Substitutions in a minibinder against a Comamonas mRNA turnover protein

The target is a Comamonas protein involved in mRNA turnover and stability, or possibly one domain of it.

Target sequence: MKVSFFWIFSQDEKYPDCCTDIISEDGVDILACLLNDDGGQGYKNSIEWIDYGISKINKVIGNELKDFSWDRDSWGVNLRDDMAVIYSLLDDEYFVTMKINDFYDVLLRWRDFLNEDGENSVVVQK

Starting binder, 65 residues: VQELIRRFGEALARDPEEARRLFRELRRVDFSDVADEIDLVELRERYGGAVASFIRNLIEAALRQ

Computed backbone of the complex, before any changes:
Amino acid sequence: MKVSFFWIFSQDEKYPDCCTDIISEDGVDILACLLNDDGGQGYKNSIEWIDYGISKINKVIGNELKDFSWDRDSWGVNLRDDMAVIYSLLDDEYFVTMKINDFYDVLLRWRDFLNEDGENSVVVQK
Amino acid sequence: VQELIRRFGEALARDPEEARRLFRELRRVDFSDVADEIDLVELRERYGGAVASFIRNLIEAALRQ
């Protein structure tokens, strides 16, 4: 699994983006769509929500919580057992799956990336 | 294609059935012909990161073929 995080600069603004190889059958990078779902509030307002998700997902991994569903405006993820199912809120038959530990690690790194105020790019390989 | 994207971005907040229909329609568009006409920064500013990321990924999927 390969995940790249990067900043896009336009005029006086920047916004985060990412590319993964967690691709749907029709070629859409669904994990990237989930990570970029900021609820229309911008990425800075997402950090608190991401921290909440991280806390709950850690409990699922540690068997303190049976399952957890975490969603925003258009995309969500269900975490149960050792799997993460990332799906569209607009079509719940449109989804991909990955290992929960891989999703958790990506989410931790995405949160750290959003806290950086720079021009860095991050590649995560597993 | 621009009009379809605009309708989708506006429907997400106000018309869930329209948004679901437009989501399916967008997935069938051949974006390889129109990729250069789409301003992803403008889409993010106007409709948010979820719309911009989805459209970018549809474009990339079409160009990858």
């Amino acid at each position: 699994m390969k995940v790249s995080f990067f900043w896009i600069f336009s005029q006086d603004e920047k916004y985060p983006d990412c590319c993964t190889d967690i691709i749907s059958e029709d070629g859409v990078d669904i994990l990237a769509c989930l990570l970029n779902d900021d609820g229309g509030q911008g990425y800075k307002n997402s950090i608190e929500w991401i921290d909440y998700g991280i806390s709950k997902i850690n409990k699922v991994i540690g068997n303190e919580l049976k399952d957890f569903s975490w969603d925003r405006d258009s995309w969500g993820v269900n975490l149960r057992d050792d799997m993460a199912v990332i799906y569209s809120l607009l079509d719940d038959e449109y989804f991909v799956t990955m290992k929960i530990n891989d999703f958790y690690d990506v989410l931790l790194r995405w949160r750290d990336f959003l806290n950086e105020d720079g021009e860095n790019s991050v590649v995560v390989q597993k | 294609v621009q009009e379809l994207i605009r309708r989708f971005g506006e429907a997400l907040a106000r018309d869930p059935e329209e948004a679901r229909r437009l989501f399916r329609e967008l997935r069938r568009v051949d974006f390889s012909d129109v990729a250069d006409e789409i301003d992803l920064v403008e889409l993010r500013e106007r409709y948010g990161g979820a719309v911009a990321s989805f459209i970018r990924n549809l474009i990339e999927a079409a160009l990858r073929q």

All structures and outcomes here are model predictions, not experimental measurements.

Q: Binder S53 rests against target N36, while N57 touches target V28 and hydrogen-bonds to the D29 backbone. What does S53D/N57R do?

A: Predicted affinity is about unchanged, and the starting design remains the incumbent. R57 forms a salt bridge with target D17 and D53 hydrogen-bonds to N36, but D53 also brings its negative charge close to D17. With some contacts lost elsewhere, gains and costs may cancel.

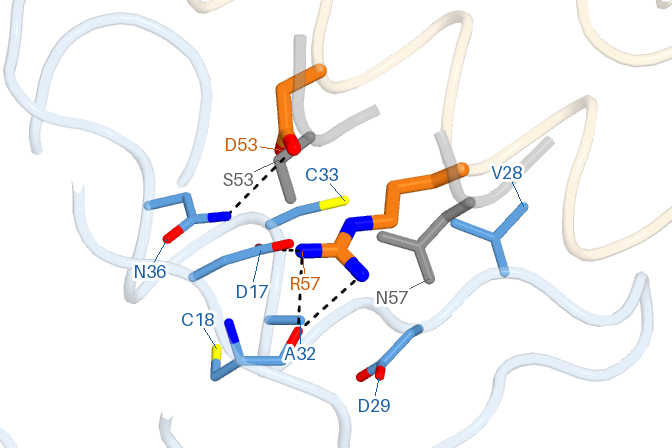
S53D/N57R near target D17, D29 and N36, with old side chains gray, new ones orange and target residues blue. Only one of the repeated predictions is pictured each time, with dashes for its possible hydrogen bonds; the text counts only contacts that most of the models share.

Q: Binder L40 grazes target Y15, and R44 lies against it. How does L40F/R44E fare?

A: Predicted affinity falls sharply, and the model cannot place the binder reliably. The target is rich in acidic residues, so reversing a positive charge may be costly, though the larger F40 could also be responsible.

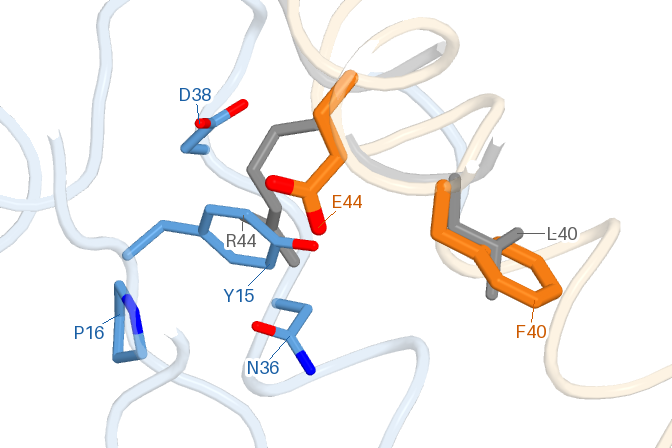
L40F/R44E laid onto the incumbent's pose, near target Y15 and P16.

Q: Binder R56 pairs with target D17 and hydrogen-bonds to the C18 backbone, while L58 touches target V28. What follows from R56L/L58W?

A: The pair is computed to be strongly unfavorable, leaving no dependable binding arrangement. Leucine can make neither of arginine's polar bonds, and tryptophan may be too large at 58.

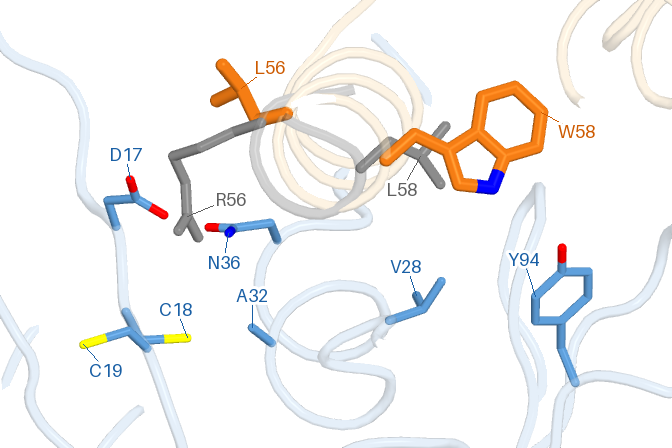
R56L/L58W near target D17, C18 and V28.

Q: Binder F23 nestles among target W75, S88, L90, D91 and Y94, and A50 meets target D37. What about F23Y/A50K?

A: This is predicted to diminish binding greatly, and the complex is too uncertain to interpret. Tyrosine's added hydroxyl may not fit that enclosed site, or lysine may be awkward at 50 despite the nearby acid.

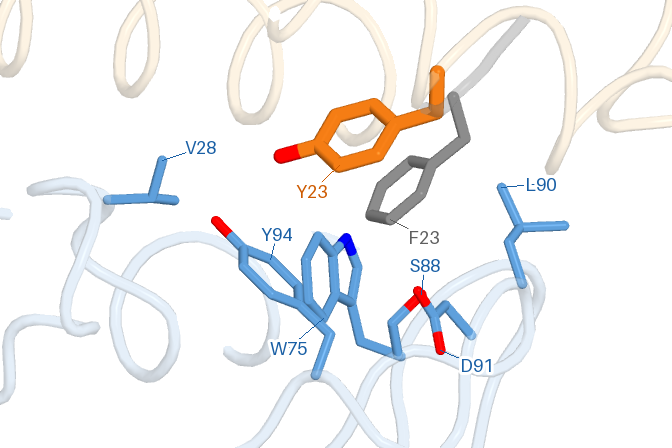
F23Y laid onto the incumbent's pose, among target W75, S88, L90 and Y94.

Q: At the same binder positions, F23 beside target W75 and A50 beside D37, what does F23Q/A50Q do?

A: Predicted affinity rises, and this becomes the incumbent. Q23 hydrogen-bonds to target S88 while still touching L90 and Y94, and Q50 reaches both D37 and S74. Binder E45 also gains a hydrogen bond to target Y15. A flexible amide may suit the partly polar site at 23, but neither substitution is tested alone.

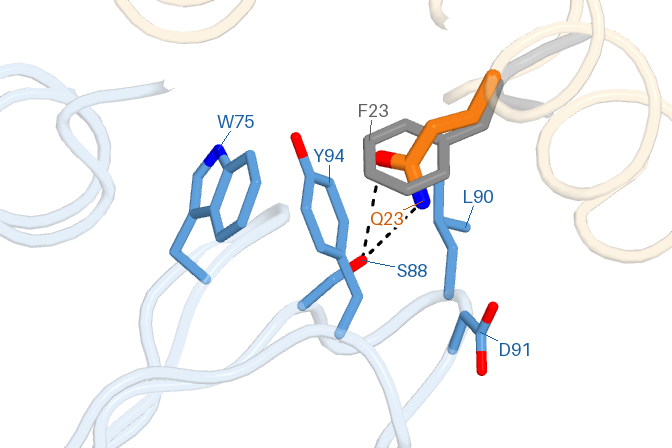
F23Q among target W75, S88, L90 and Y94.

Q: Binder R27 forms a salt bridge with target D26 and leans on Y94, while V41 touches target S10. How does R27N/V41H compare?

A: It is computed to be highly unfavorable, with no trustworthy docking. Asparagine lacks the charge and reach for that salt bridge, and histidine may crowd the target strand.

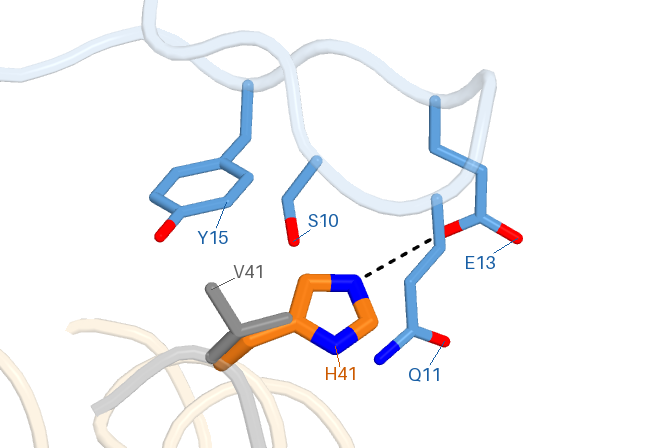
V41H near target S10, Q11 and Y15.

Q: Binder R20 contacts target L90 and D91, and F54 sits among target V28, C33, W75 and Y94. What happens with R20N/F54H?

A: Predicted affinity falls steeply, and the binder's position becomes uncertain. The pair gives up a salt bridge to D91 and offers a polar ring to a hydrophobic patch; either could explain the loss.

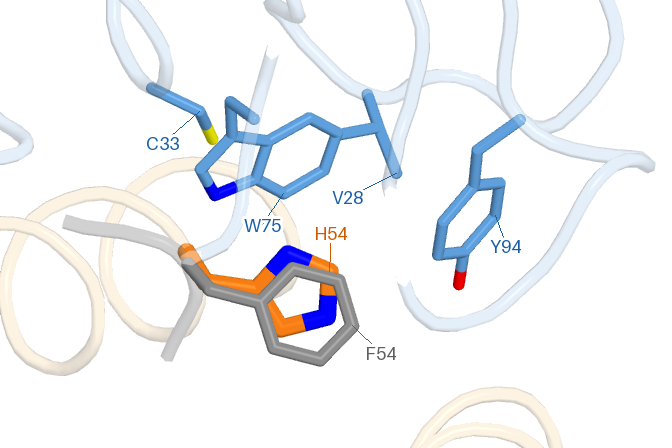
F54H near target V28, C33, W75 and Y94.

Q: Binder E45 hydrogen-bonds to target Y15, and Q50 touches target D37 and S74. What is the effect of E45V/Q50K?

A: The substitutions are predicted to diminish binding severely. K50 gains a salt bridge with target D73, but V45 only brushes Y15, and binder S53 leaves target C33. The lost hydrogen bond may matter, although lysine at 50 has now appeared in two poor variants.

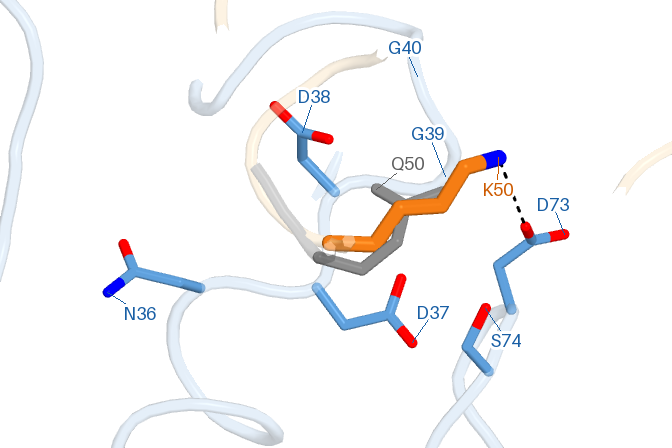
Q50K near target D37, D73 and S74.

Q: Binder P16 hardly reaches target L90, while N57 touches target V28 and bonds to the D29 backbone. How does P16K/N57I fare?

A: It is computed to be favorable, and both substitutions join the incumbent. K16 forms a salt bridge with target D73, and I57 covers V28, D29, A32 and C33. Binder R27 also pairs with target D91, though the first helix loses touch with L90. Charge matching and hydrophobic burial are both plausible contributors.

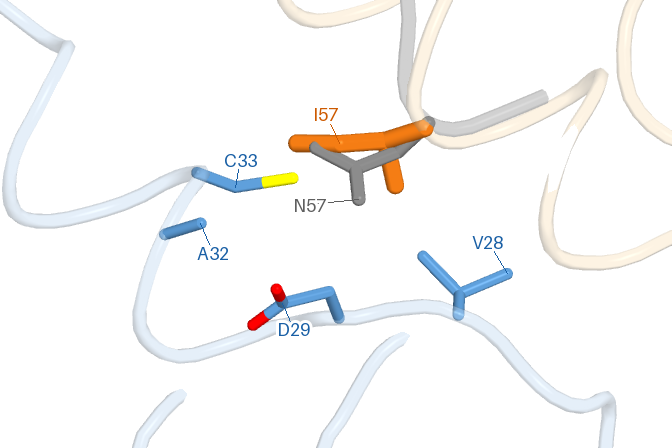
N57I against target V28, D29, A32 and C33.

Q: Binder L58 now only skims target V28 and Y94, while R64 touches target I23 and hydrogen-bonds to the G27 backbone. What does L58F/R64Q do?

A: Predicted affinity falls a long way. F58 makes fuller contact with V28 and Y94, but Q64 has no lasting partner. Losing arginine's hold near the end of the helix may outweigh the added packing, or the ring itself may fit poorly.

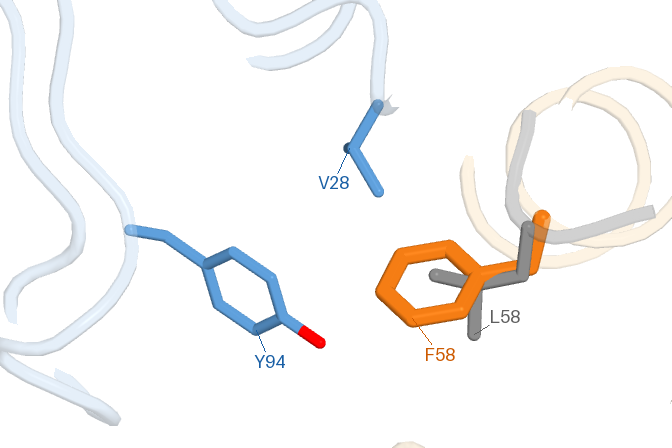
L58F near target V28 and Y94.

Q: Binder R56 holds target D17 and the C18 backbone, with L58 at the edge of V28 and Y94. What comes of R56K/L58Y?

A: The result is computed to be very unfavorable, and no reliable complex emerges. Lysine keeps the charge but may not bridge both partners as arginine's broad guanidinium group does. Another aromatic at 58 is equally suspect.

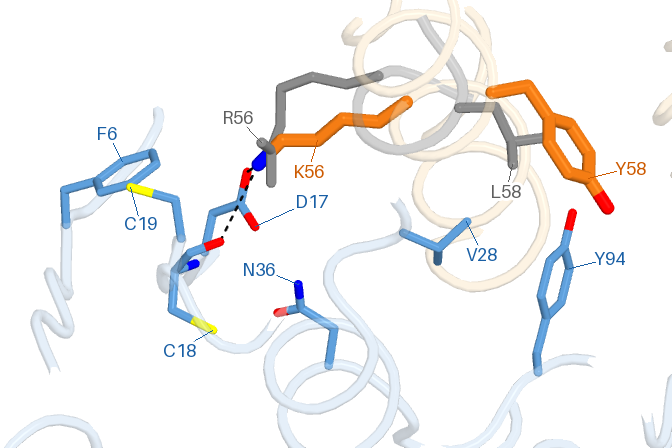
R56K/L58Y near target D17, C18, V28 and Y94.

Q: Binder R20 rests on target L90, and Q50 hydrogen-bonds to target D37 and the G39 backbone. How does R20M/Q50W turn out?

A: It is predicted to diminish binding markedly. W50 makes broad contact with target C33, N36, D37, S74 and W75, and M20 meets D91. However, the binder shifts, losing the bonds from K16 to target D73 and from Q23 to target S88. The large ring may gain its contacts by displacing its neighbors.

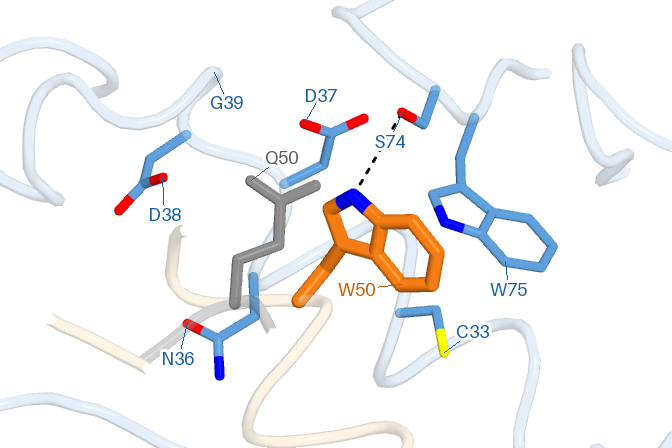
Q50W near target C33, N36, S74 and W75.

Q: Binder I57 covers target V28, D29, A32 and C33, while L58 lightly meets V28 and Y94. What about I57H/L58Y?

A: Predicted affinity falls heavily, with no convincing placement of the binder. Histidine may fit where isoleucine sat less well than asparagine or flexible arginine did. Yet every aromatic tried at 58 has accompanied a large loss, so Y58 alone might suffice.

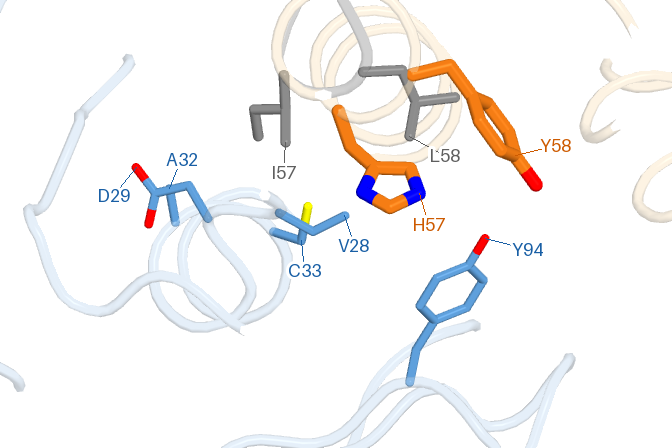
I57H/L58Y near target V28, A32, C33 and Y94.

Q: Binder Q50 bonds to target D37 and G39, and L63 has no persistent target contact. What does Q50A/L63R do?

A: The pair is predicted to boost binding and becomes the incumbent, restoring the original alanine. A50 only grazes target N36 and D38, and R63 finds no steady partner, so their own contacts do not explain the gain. Binder L12 and A13 now meet the target's G39–G40 loop, while Q23 trades S88 for S74 and W75. A small residue at 50 may permit this reseating, and the added positive charge may help at a distance.

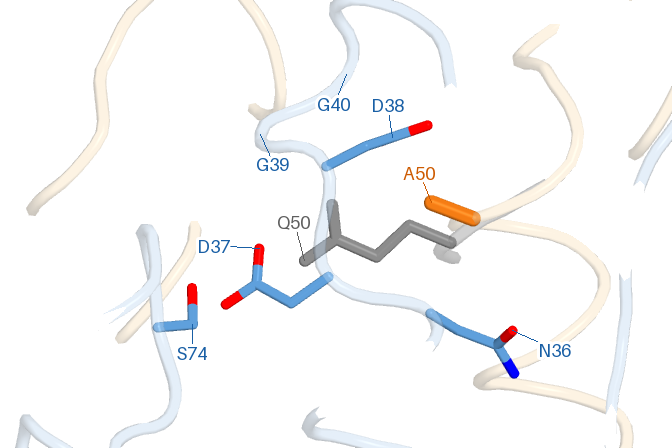
Q50A near target N36, D37, D38 and G39.

Q: Binder R27 pairs with target D91 and lies on Y94, while A61 sits against target G27 and V28. What follows from R27K/A61E?

A: This is computed to be strongly unfavorable, and the docking is unresolved. Glutamate brings bulk and negative charge to a close contact on an acidic loop, and lysine may not reproduce arginine's fit.

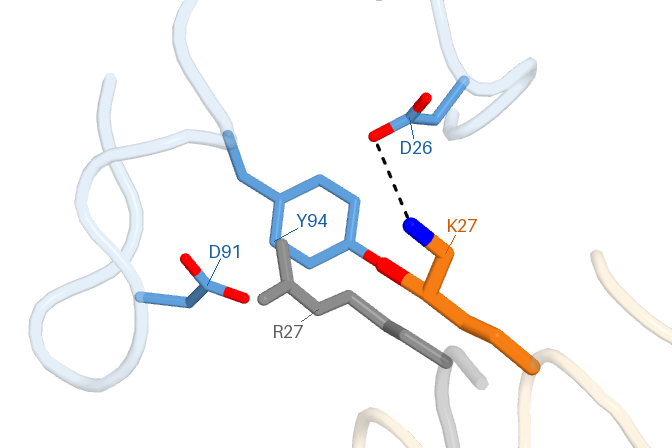
R27K near target D26, D91 and Y94.

Q: Binder R27 contacts target D91 and Y94, and S53 hydrogen-bonds to target D17 beside N36. How does R27V/S53T fare?

A: Predicted affinity falls drastically, and the model settles on no credible complex. Valine cannot form the salt bridge. Threonine keeps a hydroxyl, but both new residues are beta-branched, which tends to suit helices poorly.

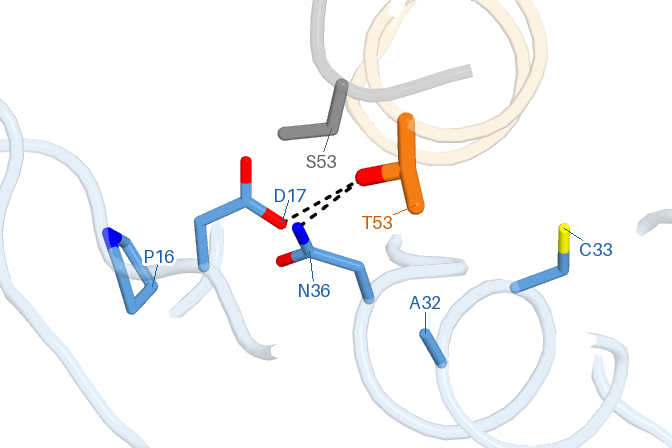
S53T near target D17, C33 and N36.

Q: Binder Q23 hydrogen-bonds to target S74 and W75, and R27 to its salt-bridge partner, target D91. What happens with Q23N/R27M?

A: The pair is predicted to diminish binding, though less severely than the other changes involving 27. The shorter N23 scarcely reaches S74 and W75. M27 lies against target V28, W75 and Y94, while binder R28 takes up salt bridges with target D91 and E93, which may cushion the loss.

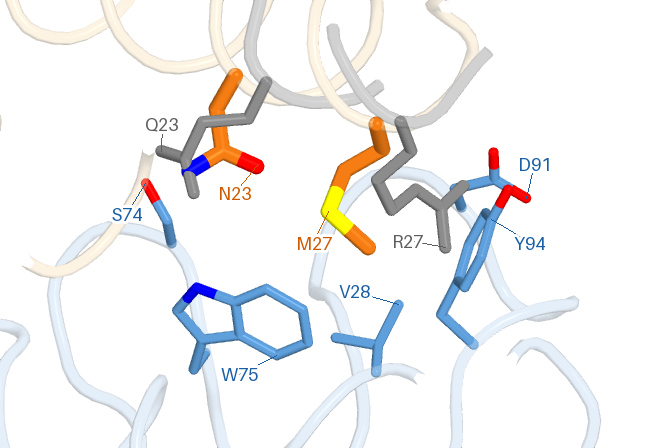
Q23N/R27M near target S74, W75, D91 and Y94.

Q: Binder G49 lies just within reach of target Y15, and F54 rests on target C33. What is the effect of G49M/F54L?

A: It is computed to be highly unfavorable. M49 reaches target P16 and N36, but L54 makes only faint contact with C33 and W75, and binder L12 and A13 leave the G39–G40 loop. Added bulk at 49 may lift the binder, or leucine may underfill the ring's space.

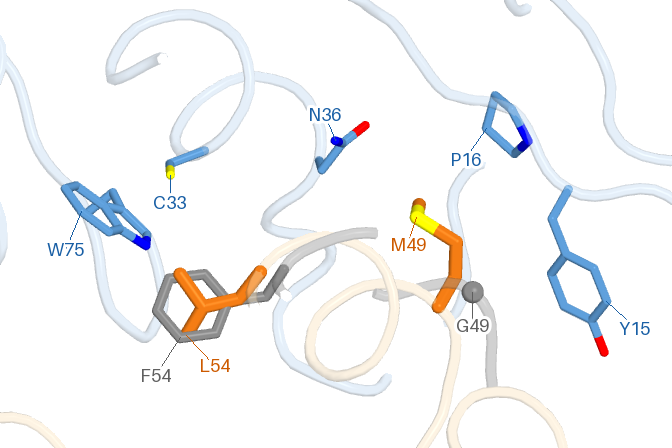
G49M/F54L near target P16, C33, N36 and W75.

Q: Binder L12 sits against target G39 and G40, and Q23 bonds to target S74 and W75. How does L12F/Q23Y compare?

A: Predicted affinity falls sharply, and the binding geometry is uncertain. Tyrosine cannot mimic glutamine's amide, and it featured in an earlier large loss at 23. Phenylalanine may also crowd the glycine loop.

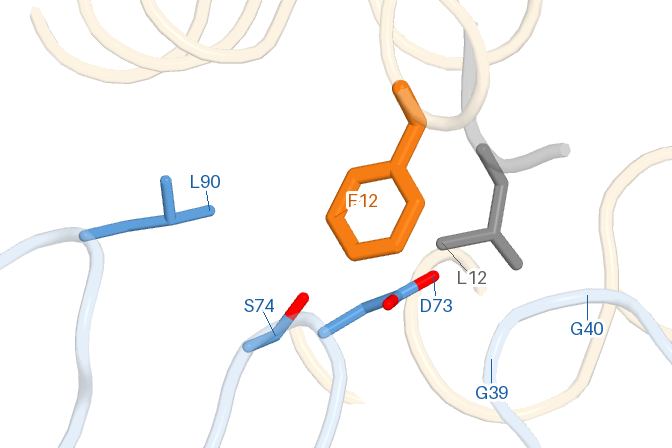
L12F near target G39 and G40.

The best design overall is the incumbent that emerged from Q50A/L63R. It differs from the start by P16K/F23Q/N57I/L63R, has a confidently modelled interface, and is predicted to bind far better.

Final sequence: VQELIRRFGEALARDKEEARRLQRELRRVDFSDVADEIDLVELRERYGGAVASFIRILIEAARRQ

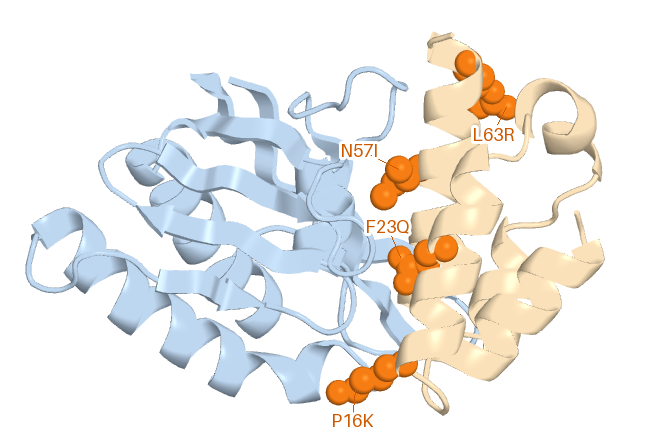
The final complex, with the target pale blue, the binder pale orange and side chains that differ from the start as orange spheres.

So what does this target want? Because substitutions came in pairs, preferences at single positions are inferences. The predictions favor positive side chains facing its acids: binder K16 at target D73, R27 at D91 and R56 at D17. Binder R20, R44 and R64 also lie along the interface, and no variant replacing one of them improved.

They also favor a hydrophobic center, with binder F54 and I57 over the target's V28–C33 stretch and L12 on its glycine loop. Around this sit hydrogen bonds from binder Q23 to target S74 and W75, from S53 to D17, and from E45 to S10 and Q11. Small residues appear to suit binder positions 49, 50 and 61.

The predictions argue against aromatics at 58, tyrosine at 23, lysine or tryptophan at 50, histidine in the hydrophobic center and new negative charge near the target's acids. Even lysine for arginine is not a safe assumption, and extra contacts at one position may not pay if they unseat the rest of the binder.